A protein surface rich in arginine and tyrosine poses a mixed chemical problem: a binder has to accommodate positive charges, cover aromatic rings and satisfy exposed backbone groups, all in competition with water. Uracil phosphoribosyltransferase from Aeropyrum pernix offered such a site, built mostly from strands and loops, to the nanobody followed here. All structures and binding outcomes were computed from a model's assessment of the interface, and none was measured.

Target sequence: MVAAVRVIGGETPLARYVLKVLRDRTTGFPEFRRYVRIAGSILAVYIAGELGWVEEEVETPLGAKAKELAPAGPVYLVGILGASLPMVEGFASMMPEARIALVAARRVEEPGRLKIEVYYSRLPRMFDGPAVVLDPMLATGKTVAEAVRLARDRGASKVVIGSIIASRQGVEYISSLYGDTPIYTLALDPELDENYFIVPGLGDAGDRALGVEP

Starting nanobody, numbered sequentially along the chain: EVQLLESGGGEVQPGGSLRLSCAASGFTFSSYRISWYRQAPGKQREWVSTITSGGSTDYAESVKGRFTISRDNAKNTLYLQMSSLRAEDTAVYYCARTYTWEETYEGKTTEWEEFDYWGQGTLVTVKP

Predicted structure:
Amino acid sequence: MVAAVRVIGGETPLARYVLKVLRDRTTGFPEFRRYVRIAGSILAVYIAGELGWVEEEVETPLGAKAKELAPAGPVYLVGILGASLPMVEGFASMMPEARIALVAARRVEEPGRLKIEVYYSRLPRMFDGPAVVLDPMLATGKTVAEAVRLARDRGASKVVIGSIIASRQGVEYISSLYGDTPIYTLALDPELDENYFIVPGLGDAGDRALGVEP
Amino acid sequence: EVQLLESGGGEVQPGGSLRLSCAASGFTFSSYRISWYRQAPGKQREWVSTITSGGSTDYAESVKGRFTISRDNAKNTLYLQMSSLRAEDTAVYYCARTYTWEETYEGKTTEWEEFDYWGQGTLVTVKP
Repeated sequence: MVAAVRVIGGETPLARYVLKVLRDRTTGFPEFRRYVRIAGSILAVYIAGELGWVEEEVETPLGAKAKELAPAGPVYLVGILGASLPMVEGFASMMPEARIALVAARRVEEPGRLKIEVYYSRLPRMFDGPAVVLDPMLATGKTVAEAVRLARDRGASKVVIGSIIASRQGVEYISSLYGDTPIYTLALDPELDENYFIVPGLGDAGDRALGVEP
Repeated sequence: EVQLLESGGGEVQPGGSLRLSCAASGFTFSSYRISWYRQAPGKQREWVSTITSGGSTDYAESVKGRFTISRDNAKNTLYLQMSSLRAEDTAVYYCARTYTWEETYEGKTTEWEEFDYWGQGTLVTVKP
């Protein structure tokens, strides 16, 4: 009934430290962007357990053999354009052979409802491996749900969601549509405000990550 | 290190048959789509056939019905069975690991193949 949600802030103090920097209103653009990238790297460590791995034997400089792991096949990162850019880079730095797909969406205003439109995408024709959908803020969940739909429609048998902060409403929305899709987030916050911002959240992740001043 | 090594080329009479092989190493072969391409002297490299990780196949119109792509995942080997060979099939044949991408903007879609690895090629010559 409810999608599996893993709150990384409860598992490592490093996630809580990253959240402290990102939530702080006084954190400036270069530092905010850097810590969004770090959050992406942390997510990679935790999300790796959802991906497929095979054993590979390697020979060390000592001539000894060791069995280690390599990805079982292609891995795809699906970045929701805007604030996800540094996050995707941070994730990819941990898995350099991951392929990067892109989705751009815009809000379409209608009275009494939030509607989104995907106006640009760059996707593999077929996801022949797991897809990791990355969005720093899982607020209402509508954009993330559309990215999940696109990956599933193109054959992805495994989709995982990574965010920095998720709202309870966003998690519930995803669960209603994709109850088998795990959600990894650094924090789970209780509510959205009237403009669909996560509270307490961190403000506008896009403005803060990309250097746009109000 | 990803490697793809083609073999099985040679000279053949018109109407004859050849079987090409591509030995793969350095990656999980069974998880990837693999394609055959060819390049005739003085011409651009052209797509011949693709097999997906799930075993679905597709062919260029010029070879449909005459060529059969297959894979043996236990041996990490891709094959191209060529029959009813014609002079215009003379080319260097390459196997390649590829991705098909789609870019959509405002409802308009384009697509392309990207190569990340390919082999040295094997020459097929169909005599006049």

At the start, the binder's long CDR3 loop paired its backbone with target Tyr119, Ser121, Leu123 and Arg125. Its acidic side chains met target arginines, its Trp101 lay across neighbouring strands, and CDR1 touched the target loop from Ala72 to Pro74.

The first round changed Tyr32 to His in CDR1, and predicted binding stayed about the same. The tyrosine had rested against target Gly73 and Pro74, whereas the smaller histidine found no lasting partner. New contacts from binder Thr28 to target Glu56 and from binder Ser31 to target Gly73 may have compensated. Tyr32 was retained.

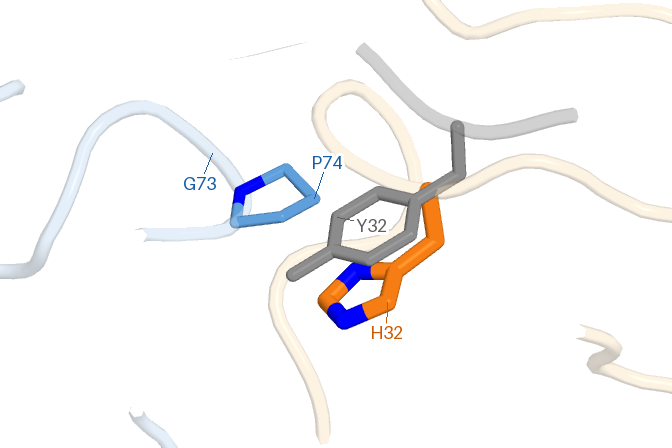
Tyr32 to His is shown with the old side chain in gray, the new one in orange, and target Gly73 and Pro74 in blue. Dashes in these pictures mark polar contacts in a single prediction; the text counts only contacts that most of the models share.

In round two, Phe115 to Tyr in CDR3 was predicted to boost binding. The mutation added a hydroxyl to the ring, but neither residue made steady contact with the target, so the contacts did not explain the gain. This variant became the best design so far.

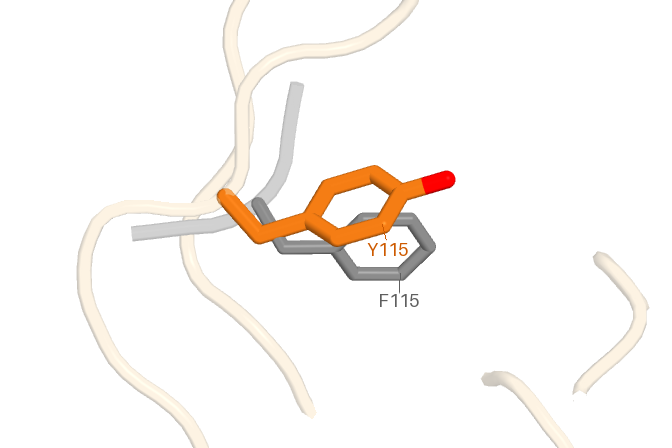
Phe115 to Tyr is shown with no target residue near enough to draw.

Round three changed Thr104 to Met in CDR3, giving a design predicted to bind more weakly. The backbone hydrogen bond to target Ser121 survived, and methionine added packing against target Val118, Tyr119 and Tyr120. Elsewhere, binder Tyr99 gained a hydrogen bond to target Tyr76, but binder Ser31 lost its bond to target Ala72, and binder Tyr32 left target Gly73 and Pro74 for Asp128. That rearrangement, or the loss of threonine's preference for an extended backbone, may have outweighed the extra packing. The mutation was dropped.

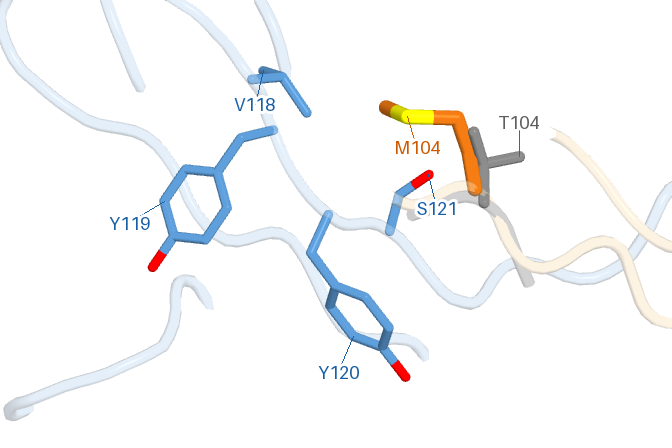
Thr104 to Met appears beside target Val118, Tyr119, Tyr120 and Ser121.

With Thr100 to Glu in CDR3, the fourth round's design was predicted to bind more tightly. Threonine had already packed against target Arg125 and hydrogen-bonded to its backbone. Glutamate preserved both interactions and added a salt bridge to the same arginine. Supplying a complementary charge at an existing contact probably accounted for the gain, and Glu100 was carried forward.

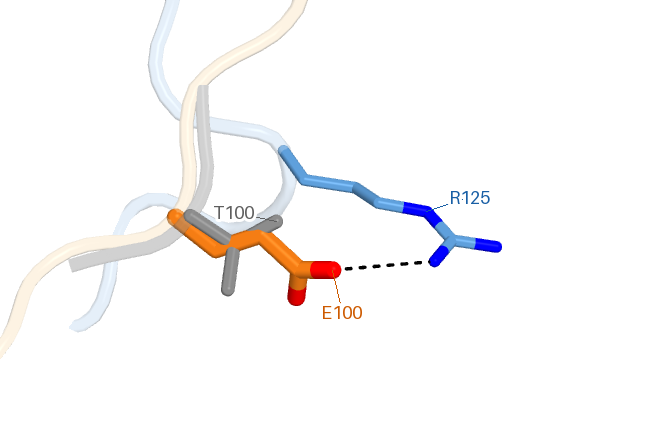
Thr100 to Glu appears beside target Arg125.

Round five, Arg66 to Leu in the framework, left predicted binding essentially unchanged. Neither side chain engaged the target, consistent with this charge mattering little to the interface. The arginine stayed.

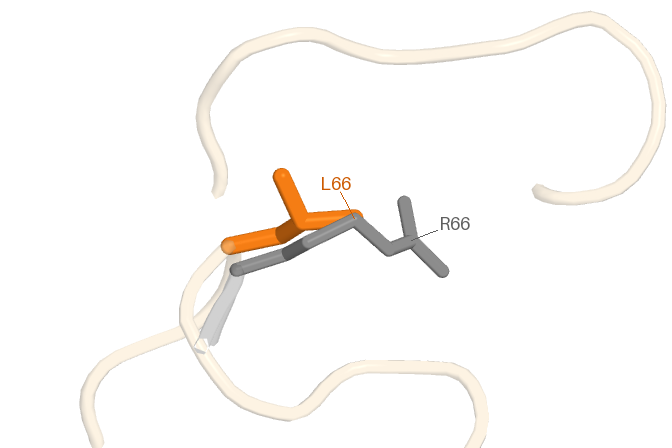
Arg66 to Leu is shown without any target residue in range.

Round six changed Trp101 to Phe in CDR3 and was predicted to diminish binding. Tryptophan had spread over target Tyr76, Arg99, Ile100, Ala101, Arg122, Leu123 and Pro124, whereas phenylalanine reached only Arg122. Nearby contacts also shifted: binder Trp112 lost its packing against target Arg122, and binder Glu114 switched its salt bridge from target Arg99 to Arg122. A single ring was apparently too small for the patch that the indole had covered, and Trp101 remained.

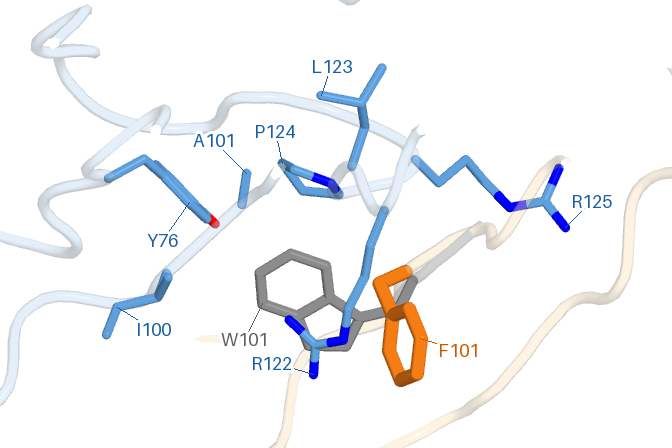
Trp101 to Phe is shown among target Tyr76, Ile100, Ala101 and Arg122 through Arg125.

Round seven combined Glu100 to Thr, Glu103 to Val and Thr110 to Ile, all in CDR3, and the design was predicted to bind far more weakly. Beforehand, Glu100 had formed a salt bridge with target Arg125, Glu103 had hydrogen-bonded and packed with target Tyr120, and Thr110 had lacked a steady partner. The variant could not be placed reliably on the target, so its new contacts were unknown. Undoing round four plausibly contributed, but the large loss could not be assigned to one mutation. All three were discarded.

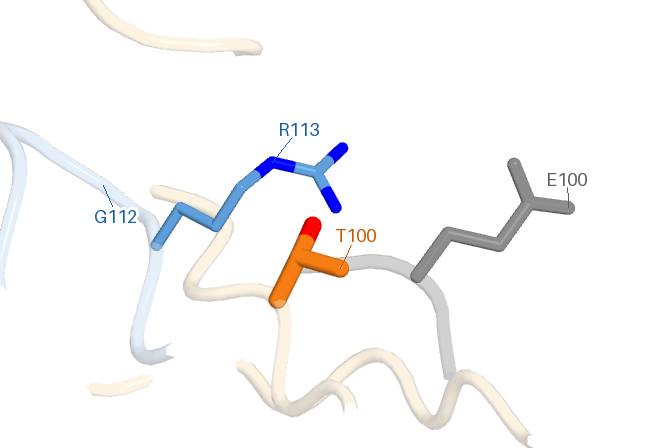
Glu100 to Thr is shown near target Gly112 and Arg113, with the old binder laid onto the new pose.

Round eight paired Glu103 to Val with Glu113 to Lys in CDR3, with little effect on predicted binding. Valine gave up the hydrogen bond to target Tyr120 but still lay against it and also reached target Arg122. Binder position 113 made no lasting contact either way, while binder Arg33 gained a salt bridge to target Asp128. Valine thus seemed tolerable in this company and unlikely to explain round seven alone. Neither mutation was kept.

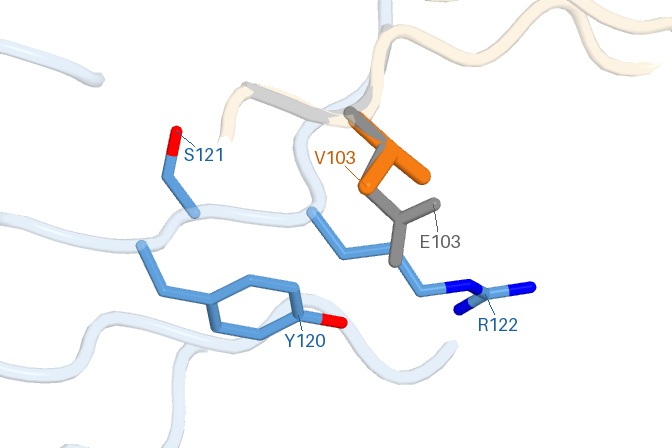
Glu103 to Val appears with target Tyr120, Ser121 and Arg122.

In round nine, Ser83 to Asn in the framework made no appreciable difference to predicted binding. Neither small polar residue held on to the target, and the best design so far stood.

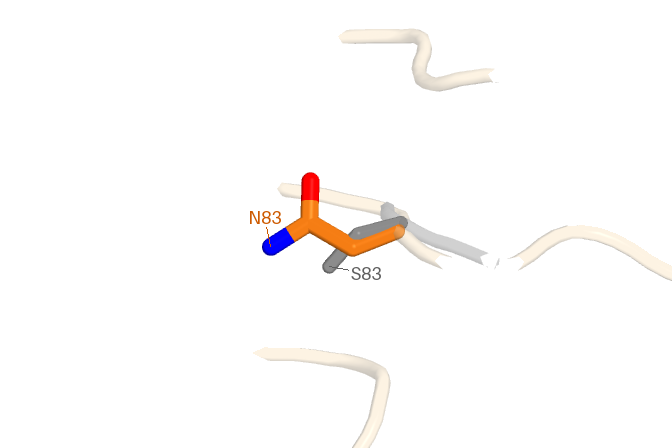
Ser83 to Asn is shown with no target residue close by.

Round ten combined Arg45 to Leu and Ser83 to Asn in the framework with Thr50 to Arg in CDR2, and together they were predicted to boost binding. None of these positions had a steady target contact before or after, leaving the gain unexplained. Since Asn83 had been neutral alone, Leu45, Arg50 or some combination probably mattered. All three were carried forward.

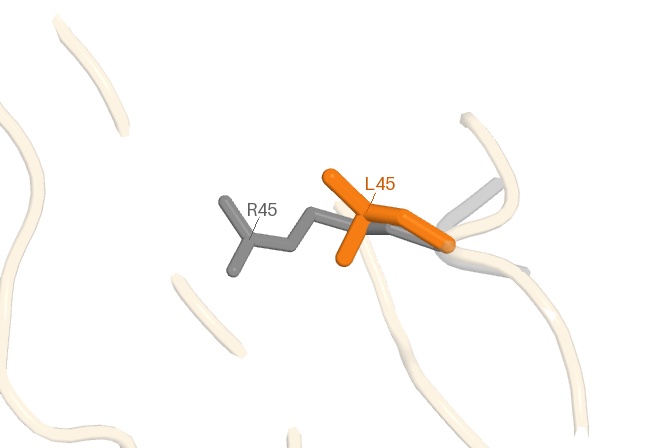
Arg45 to Leu is shown with the target too distant to draw.

The framework mutations of round eleven, Val48 to Ile, Ser49 to Gly and Val63 to Leu, were predicted to leave binding much as it was. None engaged the target directly, and binder Tyr99 lost its packing against target Tyr76 at no evident cost. The set was not adopted.

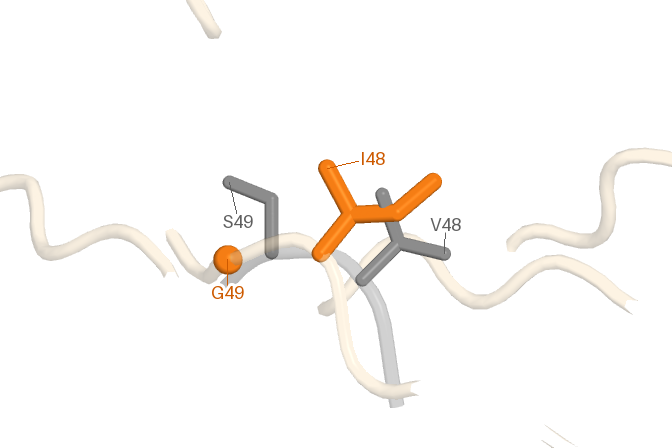
Val48 to Ile and Ser49 to Gly are shown without nearby target residues.

Round twelve changed Tyr99 to Gly, Thr104 to Arg and Glu114 to Tyr in CDR3, a combination predicted to diminish binding sharply. Tyr99 had covered target Pro74, Tyr76 and Arg99, Thr104 had paired with the backbone of target Ser121, and Glu114 had formed a salt bridge with target Arg99. No trustworthy pose emerged for the variant. Removing a packed ring, loosening the backbone and making the loop more positive beside target arginines could each have hurt, but their effects were not separated. The mutations were rejected.

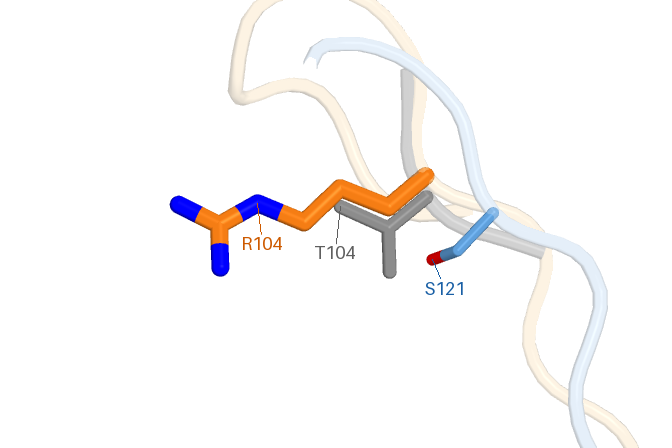
Thr104 to Arg appears beside target Ser121.

Round thirteen brought Ile34 to Met in CDR1 with Gln44 to Gly and Phe67 to Val in the framework, and predicted binding held level. These positions made no steady contact with the target. Small shifts elsewhere may have balanced out: binder Trp101 gained packing against target Tyr76, for example, while binder Tyr105 lost contact with target Tyr119. The best design so far was retained.

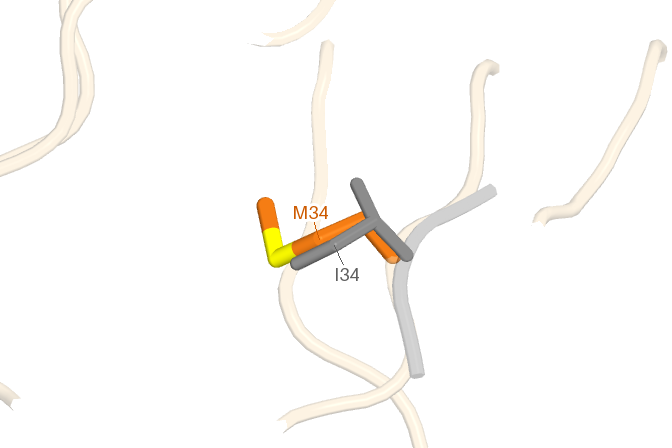
Ile34 to Met is shown with no target residue in range.

In round fourteen, Ser49 to Gly and Ala60 to Asn in the framework gave a design predicted to bind about as tightly as before. Neither position engaged the target. Among the indirect changes, binder Glu106 lost its salt bridge to target Arg106, perhaps offset by new hydrogen bonds from binder Tyr32 and Tyr99 to target Gly73 and Arg99, respectively. The pair was set aside.

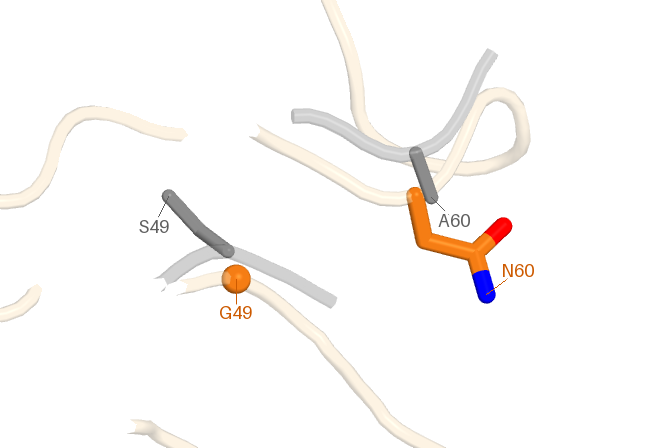
Ser49 to Gly and Ala60 to Asn are shown with no target residue near enough to draw.

The best design overall came from round ten and carried Arg45 to Leu, Thr50 to Arg, Ser83 to Asn, Thr100 to Glu and Phe115 to Tyr. It was predicted to bind far more tightly than the starting nanobody, with moderate confidence in the modelled interface.

Final sequence: EVQLLESGGGEVQPGGSLRLSCAASGFTFSSYRISWYRQAPGKQLEWVSRITSGGSTDYAESVKGRFTISRDNAKNTLYLQMNSLRAEDTAVYYCARTYEWEETYEGKTTEWEEYDYWGQGTLVTVKP

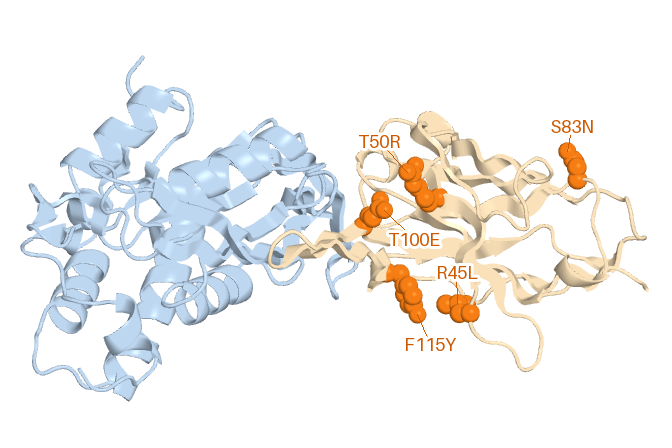
The final complex is shown with the target in pale blue, the binder in pale orange and the mutated side chains as orange spheres.

For this target, the predictions favored an extended, acidic CDR3 whose backbone at positions 100, 102, 104 and 106 paired with the target stretch from Tyr119 to Arg125. Carboxylates suited the surrounding arginines: binder Glu100, Glu102 and Glu111 met target Arg125, Glu102 also met target Arg154, Glu106 met target Arg106, and Glu114 and Asp116 met target Arg99. Of these, only Glu100 was tested by itself.

The predictions also favored a broad tryptophan ring at binder position 101 and a compact threonine at 104, with Tyr99, Tyr105 and Trp112 supplying further aromatic packing. Binder positions 32 and 103 and the framework sites tried appeared more forgiving, and some gains arose away from direct contact. The changes to avoid were shrinking Trp101, lengthening the side chain at 104, and replacing several contacting CDR3 residues at once in ways that stripped away negative charge or aromatic packing.